# Substitutions in a minibinder against a Klebsiella tyrosine recombinase

The target is a tyrosine recombinase from Klebsiella.

Target sequence: MPAIKGKTMTNNADIKKRNFLTQNEIESLLKAADTGLYAARNYCLTLLCFIHGLRASEICRLRISDIDLAARCVYIHRLKKGFSTTHPLLEKEIHALKRWLAIRSSWPQAASEWLFLSRKGNPLSRQQFYQIIASSGDLADYRWRSTHTCCVTPVALRWPIWGSIPV

Starting binder sequence: MSERERALEEIDEMFDEADEYIRENLPDKFDGDDEKLFKGMRKRVRRLASVSDDPKLVLIIARAALILFVRDLED

This is the structural model for those sequences.
């Protein structure tokens, strides 16, 4: 029965069951995202995703220009169903955005219009987004860092092509 | 019977249920690229569960990934 609009009914009736995350579970996910080399990015994208109900494609296509820290809002482009609209940003989102943007400024392609970048400076793909969500501080990111043997630097400084300038 | 072994079983159950739901309700949306991504997600989450000290957190991660994936397909 809920399957016809299962996701809608899941959002209302089953949020505490198997097809939804509870608030405590979201907090656990955020705590896990706030670990590892890319914590500032991963925490920020995870936080925005769940507070604003963003799809993978929507978070991956957020632009710097969609964020207005002074007005404390974000413009959400709904790529498929729904209306594009402006959402308020919570204080914790403002802090997460400022933290990420400070680190992002030293990444390759920091002039990119896209808010979230891969470690190579490209806009995130859906695959990379799910990899970030499915990782917990996370063996794949840590192993990539260790085995690809880029020069050791602070977070934005850990990659030799952009890591020589500290914050 | 270990907590880690139970977590691996629960992960497989979650992914099997999601796969069944997708094929019954969204068959036209589950193409080869999405199937490959889905299989990769299971493999990744299972690997995390096999080495993690916190199997309950891994189950939360698995549920989050699946919820977001299914929502993405529904559009």
């Amino acid at each position: 029965m809920p399957a016809i609009k299962g996701k809608t009914m899941t959002n209302n009736a089953d949020i505490k069951k198997r097809n939804f995350l509870t608030q405590n579970e979201i907090e656990s996910l955020l705590k896990a995202a706030d670990t590892g080399l890319y914590a500032a990015r991963n925490y920020c994208l995870t936080l925005l995703c769940f507070i604003h109900g963003l799809r993978a494609s929507e978070i991956c296509r957020l632009r710097i220009s969609d964020i207005d820290l002074a007005a404390r809002c974000v413009y959400i482009h709904r790529l498929k169903k729904g209306f594009s609209t402006t959402h308020p940003l919570l204080e914790k989102e403002i802090h997460a955005l400022k933290r990420w943007l400070a680190i992002r400024s030293s990444w390759p392609q920091a002039a990119s219009e896209w808010l979230f970048l891969s470690r190579k400076g490209n806009p995130l793909s859906r695959q990379q987004f799910y990899q970030i969500i499915a990782s917990s501080g996370d063996l794949a990111d840590y192993r990539w860092r260790s085995t690809h043997t880029c020069c050791v630097t602070p977070v934005a400084l850990r990659w030799p092509i952009w890591g020589s300038i500290p914050v | 019977m270990s907590e880690r072994e139970r977590a691996l079983e629960e992960i497989d159950e979650m992914f099997d249920e999601a796969d069944e739901y997708i094929r019954e309700n969204l068959p036209d949306k589950f193409d080869g690229d999405d199937e490959k991504l889905f299989k990769g997600m299971r493999k990744r989450v299972r690997r995390l569960a096999s080495v993690s000290d916190d199997p309950k957190l891994v189950l939360i991660i698995a549920r989050a990934a699946l919820i977001l994936f299914v929502r993405d397909l529904e559009d």

All structures and binding outcomes here come from computed predictions, with nothing measured in the laboratory.

## L68K

Can lysine replace L68 in the binder's third helix, where leucine packs against the target's C49, F50, F129 and I133 and makes a backbone hydrogen bond to Y130?

Predicted binding is sharply reduced, and the starting design remains the incumbent. K68 still touches C49 and hydrogen bonds to the target's L54 backbone, but leaves both phenylalanines. The binder shifts, and its D72 loses a salt bridge to the target's R126. Putting a charge into this hydrophobic patch is probably costly.

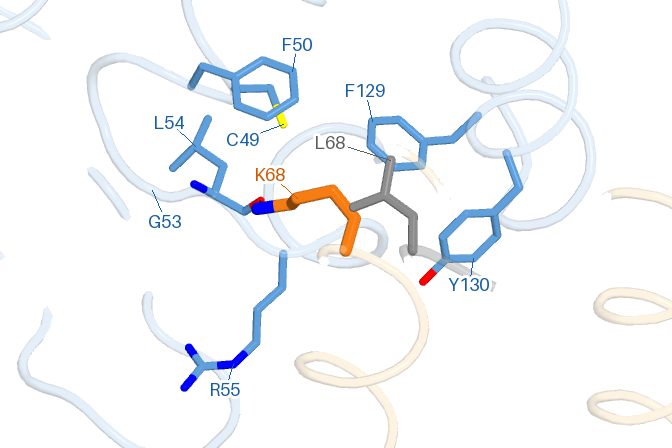
L68K near the target's C49, F50, L54 and F129, with the old side chain in gray, the new one in orange and target residues in blue. In every panel, a dashed line is a polar contact in that particular model; the text goes by what most predictions agree on, which may be fewer bonds.

## D72E

Binder D72, in helix 3, forms a salt bridge with the target's R126 and hydrogen bonds to Y130 and the A56 backbone. What does a longer acid do here?

Predicted affinity is higher, so D72E joins the incumbent. Glutamate keeps the R126 and Y130 interactions, packs against A56 and R126, and hydrogen bonds to the side chain and backbone of S57. The extra methylene seems to bring the carboxylate within reach of more partners.

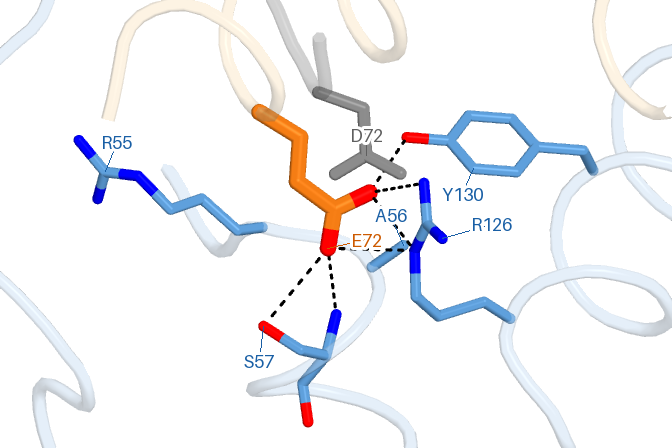
D72E with the target's A56, S57, R126 and Y130.

## E72A

What happens when alanine replaces the binder's E72, which bonds to the target's S57, R126 and Y130?

The variant is far inferior by the score, and glutamate stays. A72 only grazes Y130, and the binder settles into a different position. A methyl group offers neither charge nor hydrogen bonds, which likely leaves this end of the helix poorly anchored.

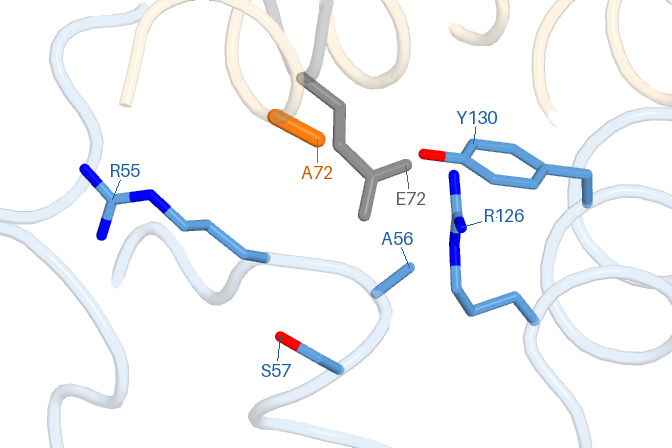
E72A beside the target's S57, R126 and Y130.

## L68R

How does arginine fare in place of binder L68, among the target's C49, F50, F129 and I133?

Predicted affinity is much lower, and leucine is kept. The model finds no reliable placement for the binder, so no new contacts can be described. Together with L68K, this suggests that the patch resists a long, positively charged side chain.

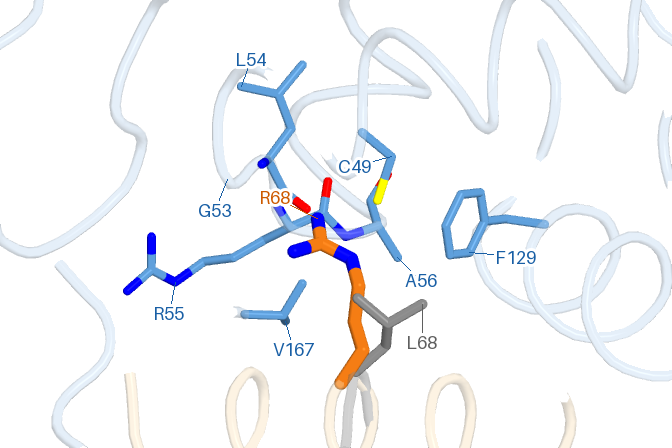
L68R overlaid on the earlier design's pose, near the target's C49, L54 and F129.

## E74D

Binder E74 lies in the tail after helix 3 and makes no lasting contact with the target. Does shortening it matter?

Predicted binding is essentially unchanged, so the incumbent stands. D74 just brushes the target's K81. The charge is preserved at a peripheral position, which presumably leaves little to gain or lose.

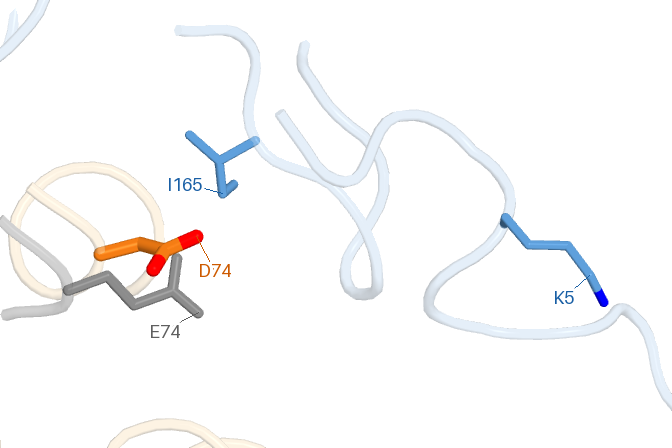
E74D with the target's K5 and I165.

## E72K

What if the charge is reversed at binder E72, the partner of the target's S57, R126 and Y130?

This round leaves predicted binding greatly reduced, and the substitution is discarded. No trustworthy arrangement of the complex emerges. Lysine would face R126 with a like charge, plausibly turning attraction into repulsion.

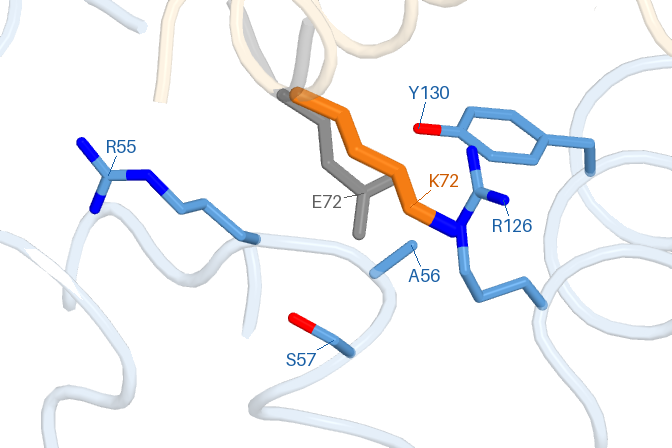
E72K superimposed on the earlier design's pose, with the target's S57, R126 and Y130.

## R47K

In helix 2, binder R47 sits close to another positive residue, the target's R143. How does lysine compare?

The two designs are about level by the score, and arginine remains. K47 has no persistent target contact. The like-charge encounter disappears without benefit, suggesting that it costs little.

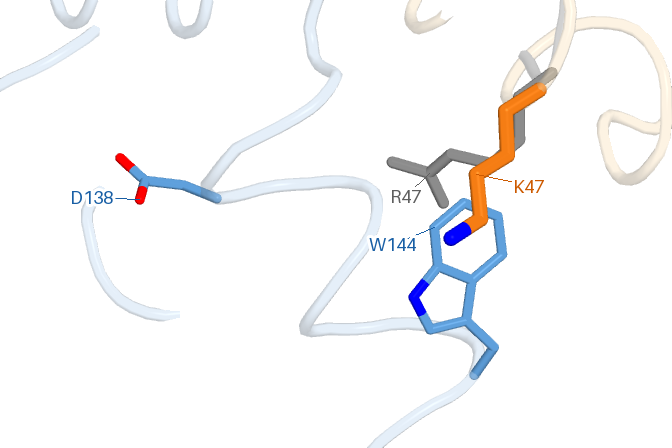
R47K near the target's D138 and W144.

## R71Y

Binder R71, in helix 3, hydrogen bonds to the target's G53 backbone and lies against G53 and the similarly charged R55. What does a neutral tyrosine change?

Predicted affinity barely moves, and the incumbent holds. Y71 preserves the hydrogen bond and packing without the charge, but binder D75 loses its packing and salt bridge with R55. Relief of repulsion may offset that loss, or both may be minor.

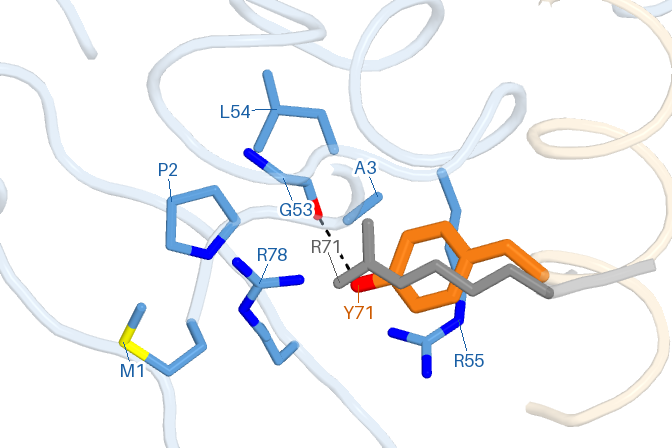
R71Y alongside the target's G53, L54, R55 and R78.

## V51L

Binder V51, in helix 2, has no regular partner on the target. Does leucine make a difference?

Predicted binding stays about the same, so valine is retained. L51 makes only glancing contact with the target's D138 and D141, acidic residues that probably offer little to a hydrocarbon side chain.

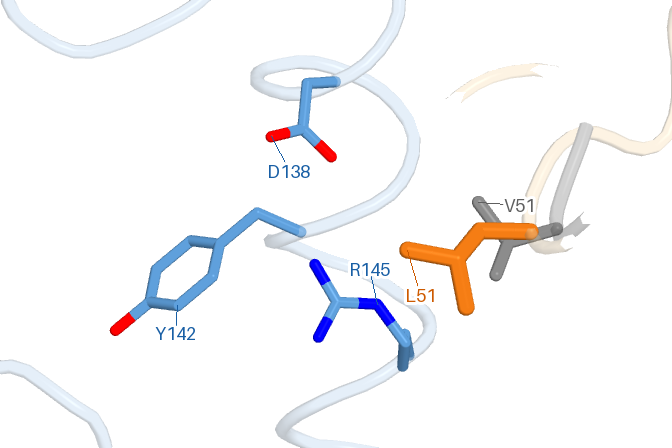
V51L with the target's D138, Y142 and R145.

## R71W

How does tryptophan do in place of binder R71, which rests on the target's G53 and R55 and bonds to the G53 backbone?

It comes out roughly even by the score and is not adopted. W71 packs against G53 and L54 without the hydrogen bond, while binder I61 regains a contact with S136 lost in the D72E round. With arginine, tyrosine and tryptophan performing alike, neither the charge nor that bond appears essential.

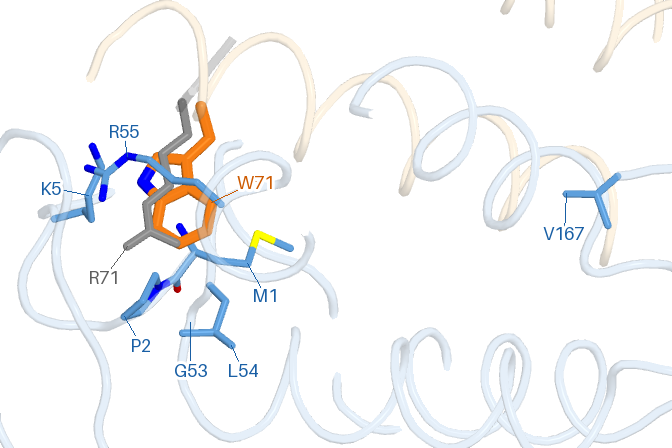
R71W next to the target's G53, L54 and R55.

## Y21W

What comes of enlarging Y21, a residue in the binder's first helix with no consistent target contact?

Predicted binding is effectively unchanged, and tyrosine stays. W21 reaches the target's I15, and binder R44 picks up packing against S135. These additions may be too peripheral to count for much.

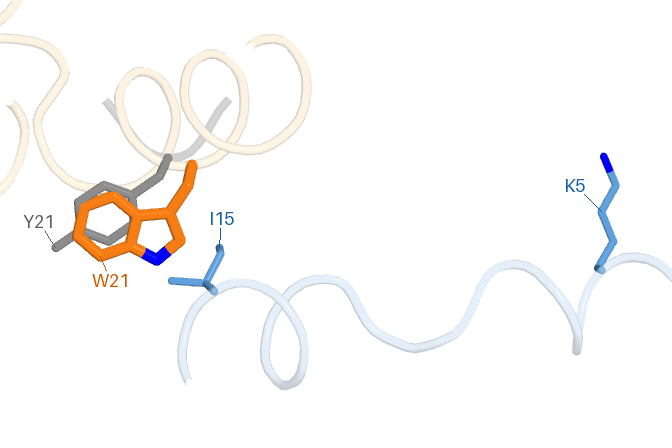
Y21W with the target's K5 and I15.

## E17Q

Binder E17, also in helix 1, rests against the target's K17. What is the effect of trading its acid for an amide?

Predicted affinity is similar, leaving the incumbent in place. Q17 only skims the target's K16, and binder I61 again meets S136. The negative charge seems to contribute little here, despite the neighboring lysines.

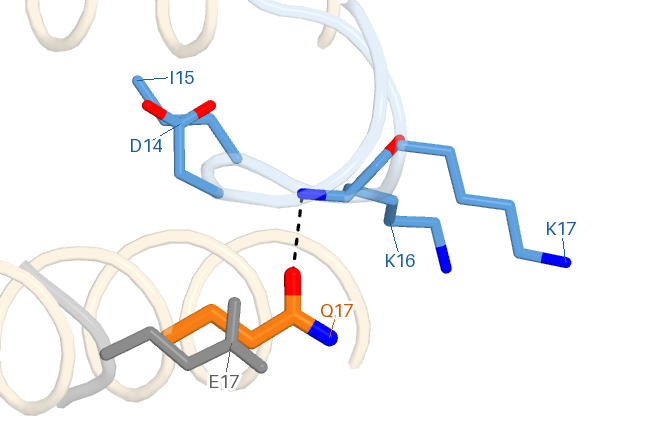
E17Q near the target's I15, K16 and K17.

## E72L

Can leucine stand in for binder E72 against the target's A56, S57, R126 and Y130?

The result is markedly inferior by the score, so glutamate is kept. The prediction gives no dependable binding position. Leucine supplies bulk without polar bonding, and taken with the alanine and lysine variants, it points to the carboxylate as the feature this site needs.

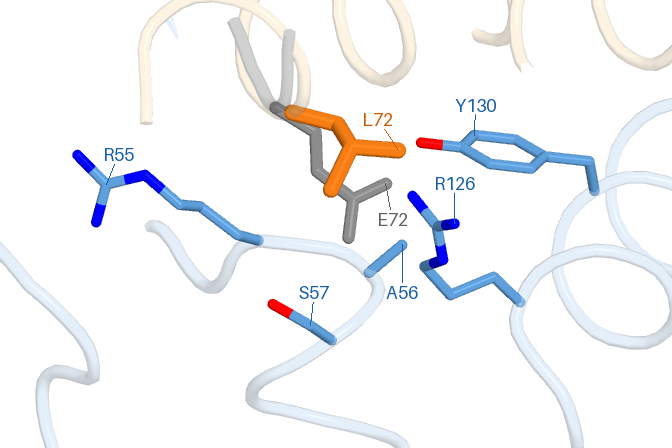
E72L with the target's A56, S57, R126 and Y130.

## V51I

What does isoleucine do at binder position 51, where valine makes no sustained contact with the target?

There is no appreciable change in predicted binding, and the substitution is dropped. I51 finds no stable partner either. As with leucine, one extra carbon seems insufficient to engage the target usefully.

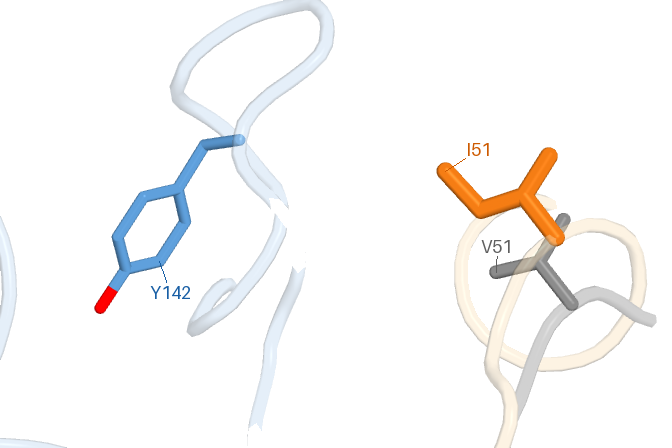
V51I near the target's Y142.

## A65L

Binder A65, in helix 3, lightly touches the target's Y130 and I133. How does leucine fare there?

Predicted binding is improved, and the incumbent now carries D72E/A65L. L65 packs against Y130, I133 and A134, probably filling hydrophobic space that alanine leaves open.

Other contacts adjust as well. Binder R44 exchanges packing on Q131 for a salt bridge with D138, I61 meets S136, and E72 adds a hydrogen bond to the A56 backbone. Meanwhile, binder L57 and A64 lose contact with the target's S28 and L29, respectively.

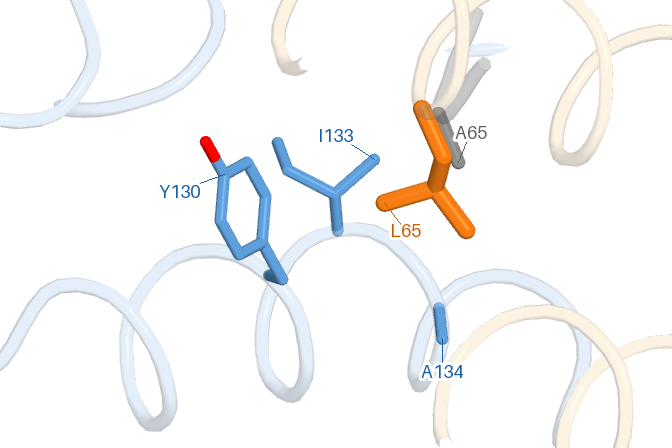
A65L with the target's Y130, I133 and A134.

## D54N

Binder D54 sits in the loop before helix 3, with no steady hold on the target. Does removing its charge matter?

Predicted affinity is about the same, and aspartate remains. N54 likewise stays clear of the target, so the charge is probably too remote to affect the interface.

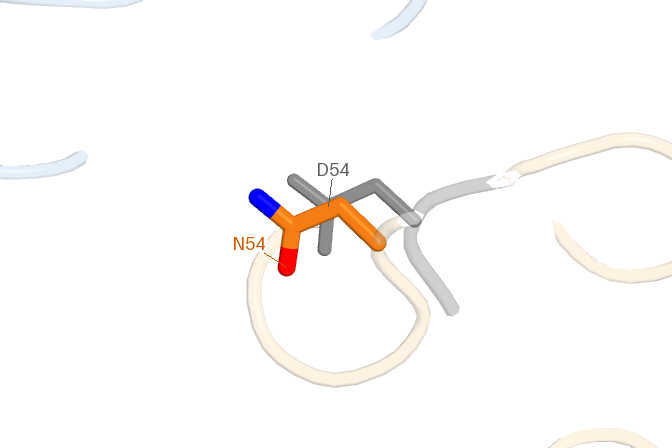
D54N, with no target residue close enough to be drawn.

## I61V

In helix 3, binder I61 packs against the target's S136. What happens with the smaller valine?

The variant is comparable by the score, so isoleucine is retained. V61 contacts A134 and S136, binder L57 gains packing against G137 and L139, and binder R44 loses its salt bridge with D138. These changes may balance, though the contacts alone cannot establish that.

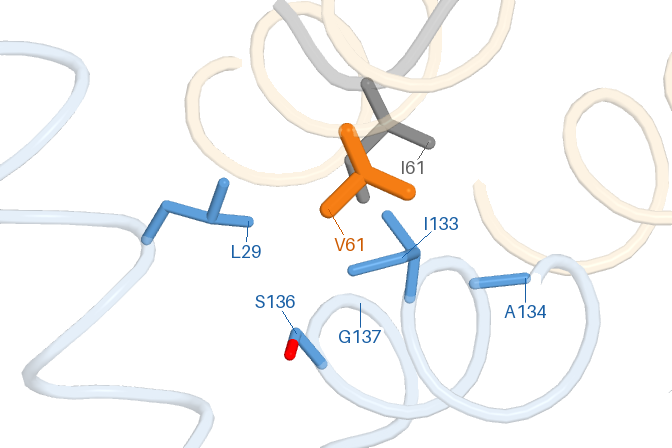
I61V with the target's L29, A134, S136 and G137.

## The final design: A65L/D72E

The best design overall carries A65L/D72E. Its predicted binding is greatly improved over the start, and its interface is modelled with confidence.

Final binder sequence: MSERERALEEIDEMFDEADEYIRENLPDKFDGDDEKLFKGMRKRVRRLASVSDDPKLVLIIARALLILFVRELED

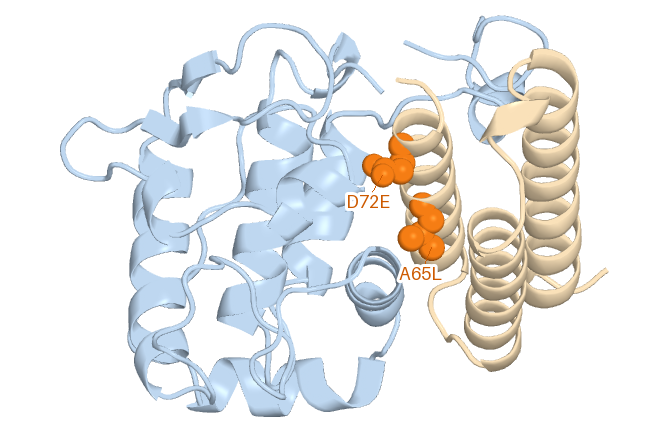
The whole final complex, with the target in pale blue, the binder in pale orange and the side chains changed from the start as orange spheres.

## What does this target want from a binder?

The predictions favor a helix that combines hydrophobic packing with an acidic anchor. Binder L68 lies against the target's F50 and F129, and leucine at 65 suits Y130, I133 and A134 better than alanine does. At binder position 72, they favor glutamate over aspartate, pairing with the target's R126 and hydrogen bonding to A56 and S57.

Several untested binder residues support this core in the model. M41 and F69 pack on Y130, I67 covers N19, F20 and L21, and R63 bonds to the backbone of I15 and R18. D34, R44 and D75 form salt bridges with the target's R126, D138 and K80, respectively.

There is more freedom at binder position 71, which accepts arginine, tyrosine or tryptophan, and at 61, which accepts isoleucine or valine. The substitutions tried at 17, 21, 47, 51, 54 and 74 make little predicted difference. What the predictions strongly disfavor is a positive charge at 68 and loss of the acid at 72, whether the replacement is small, hydrophobic or basic.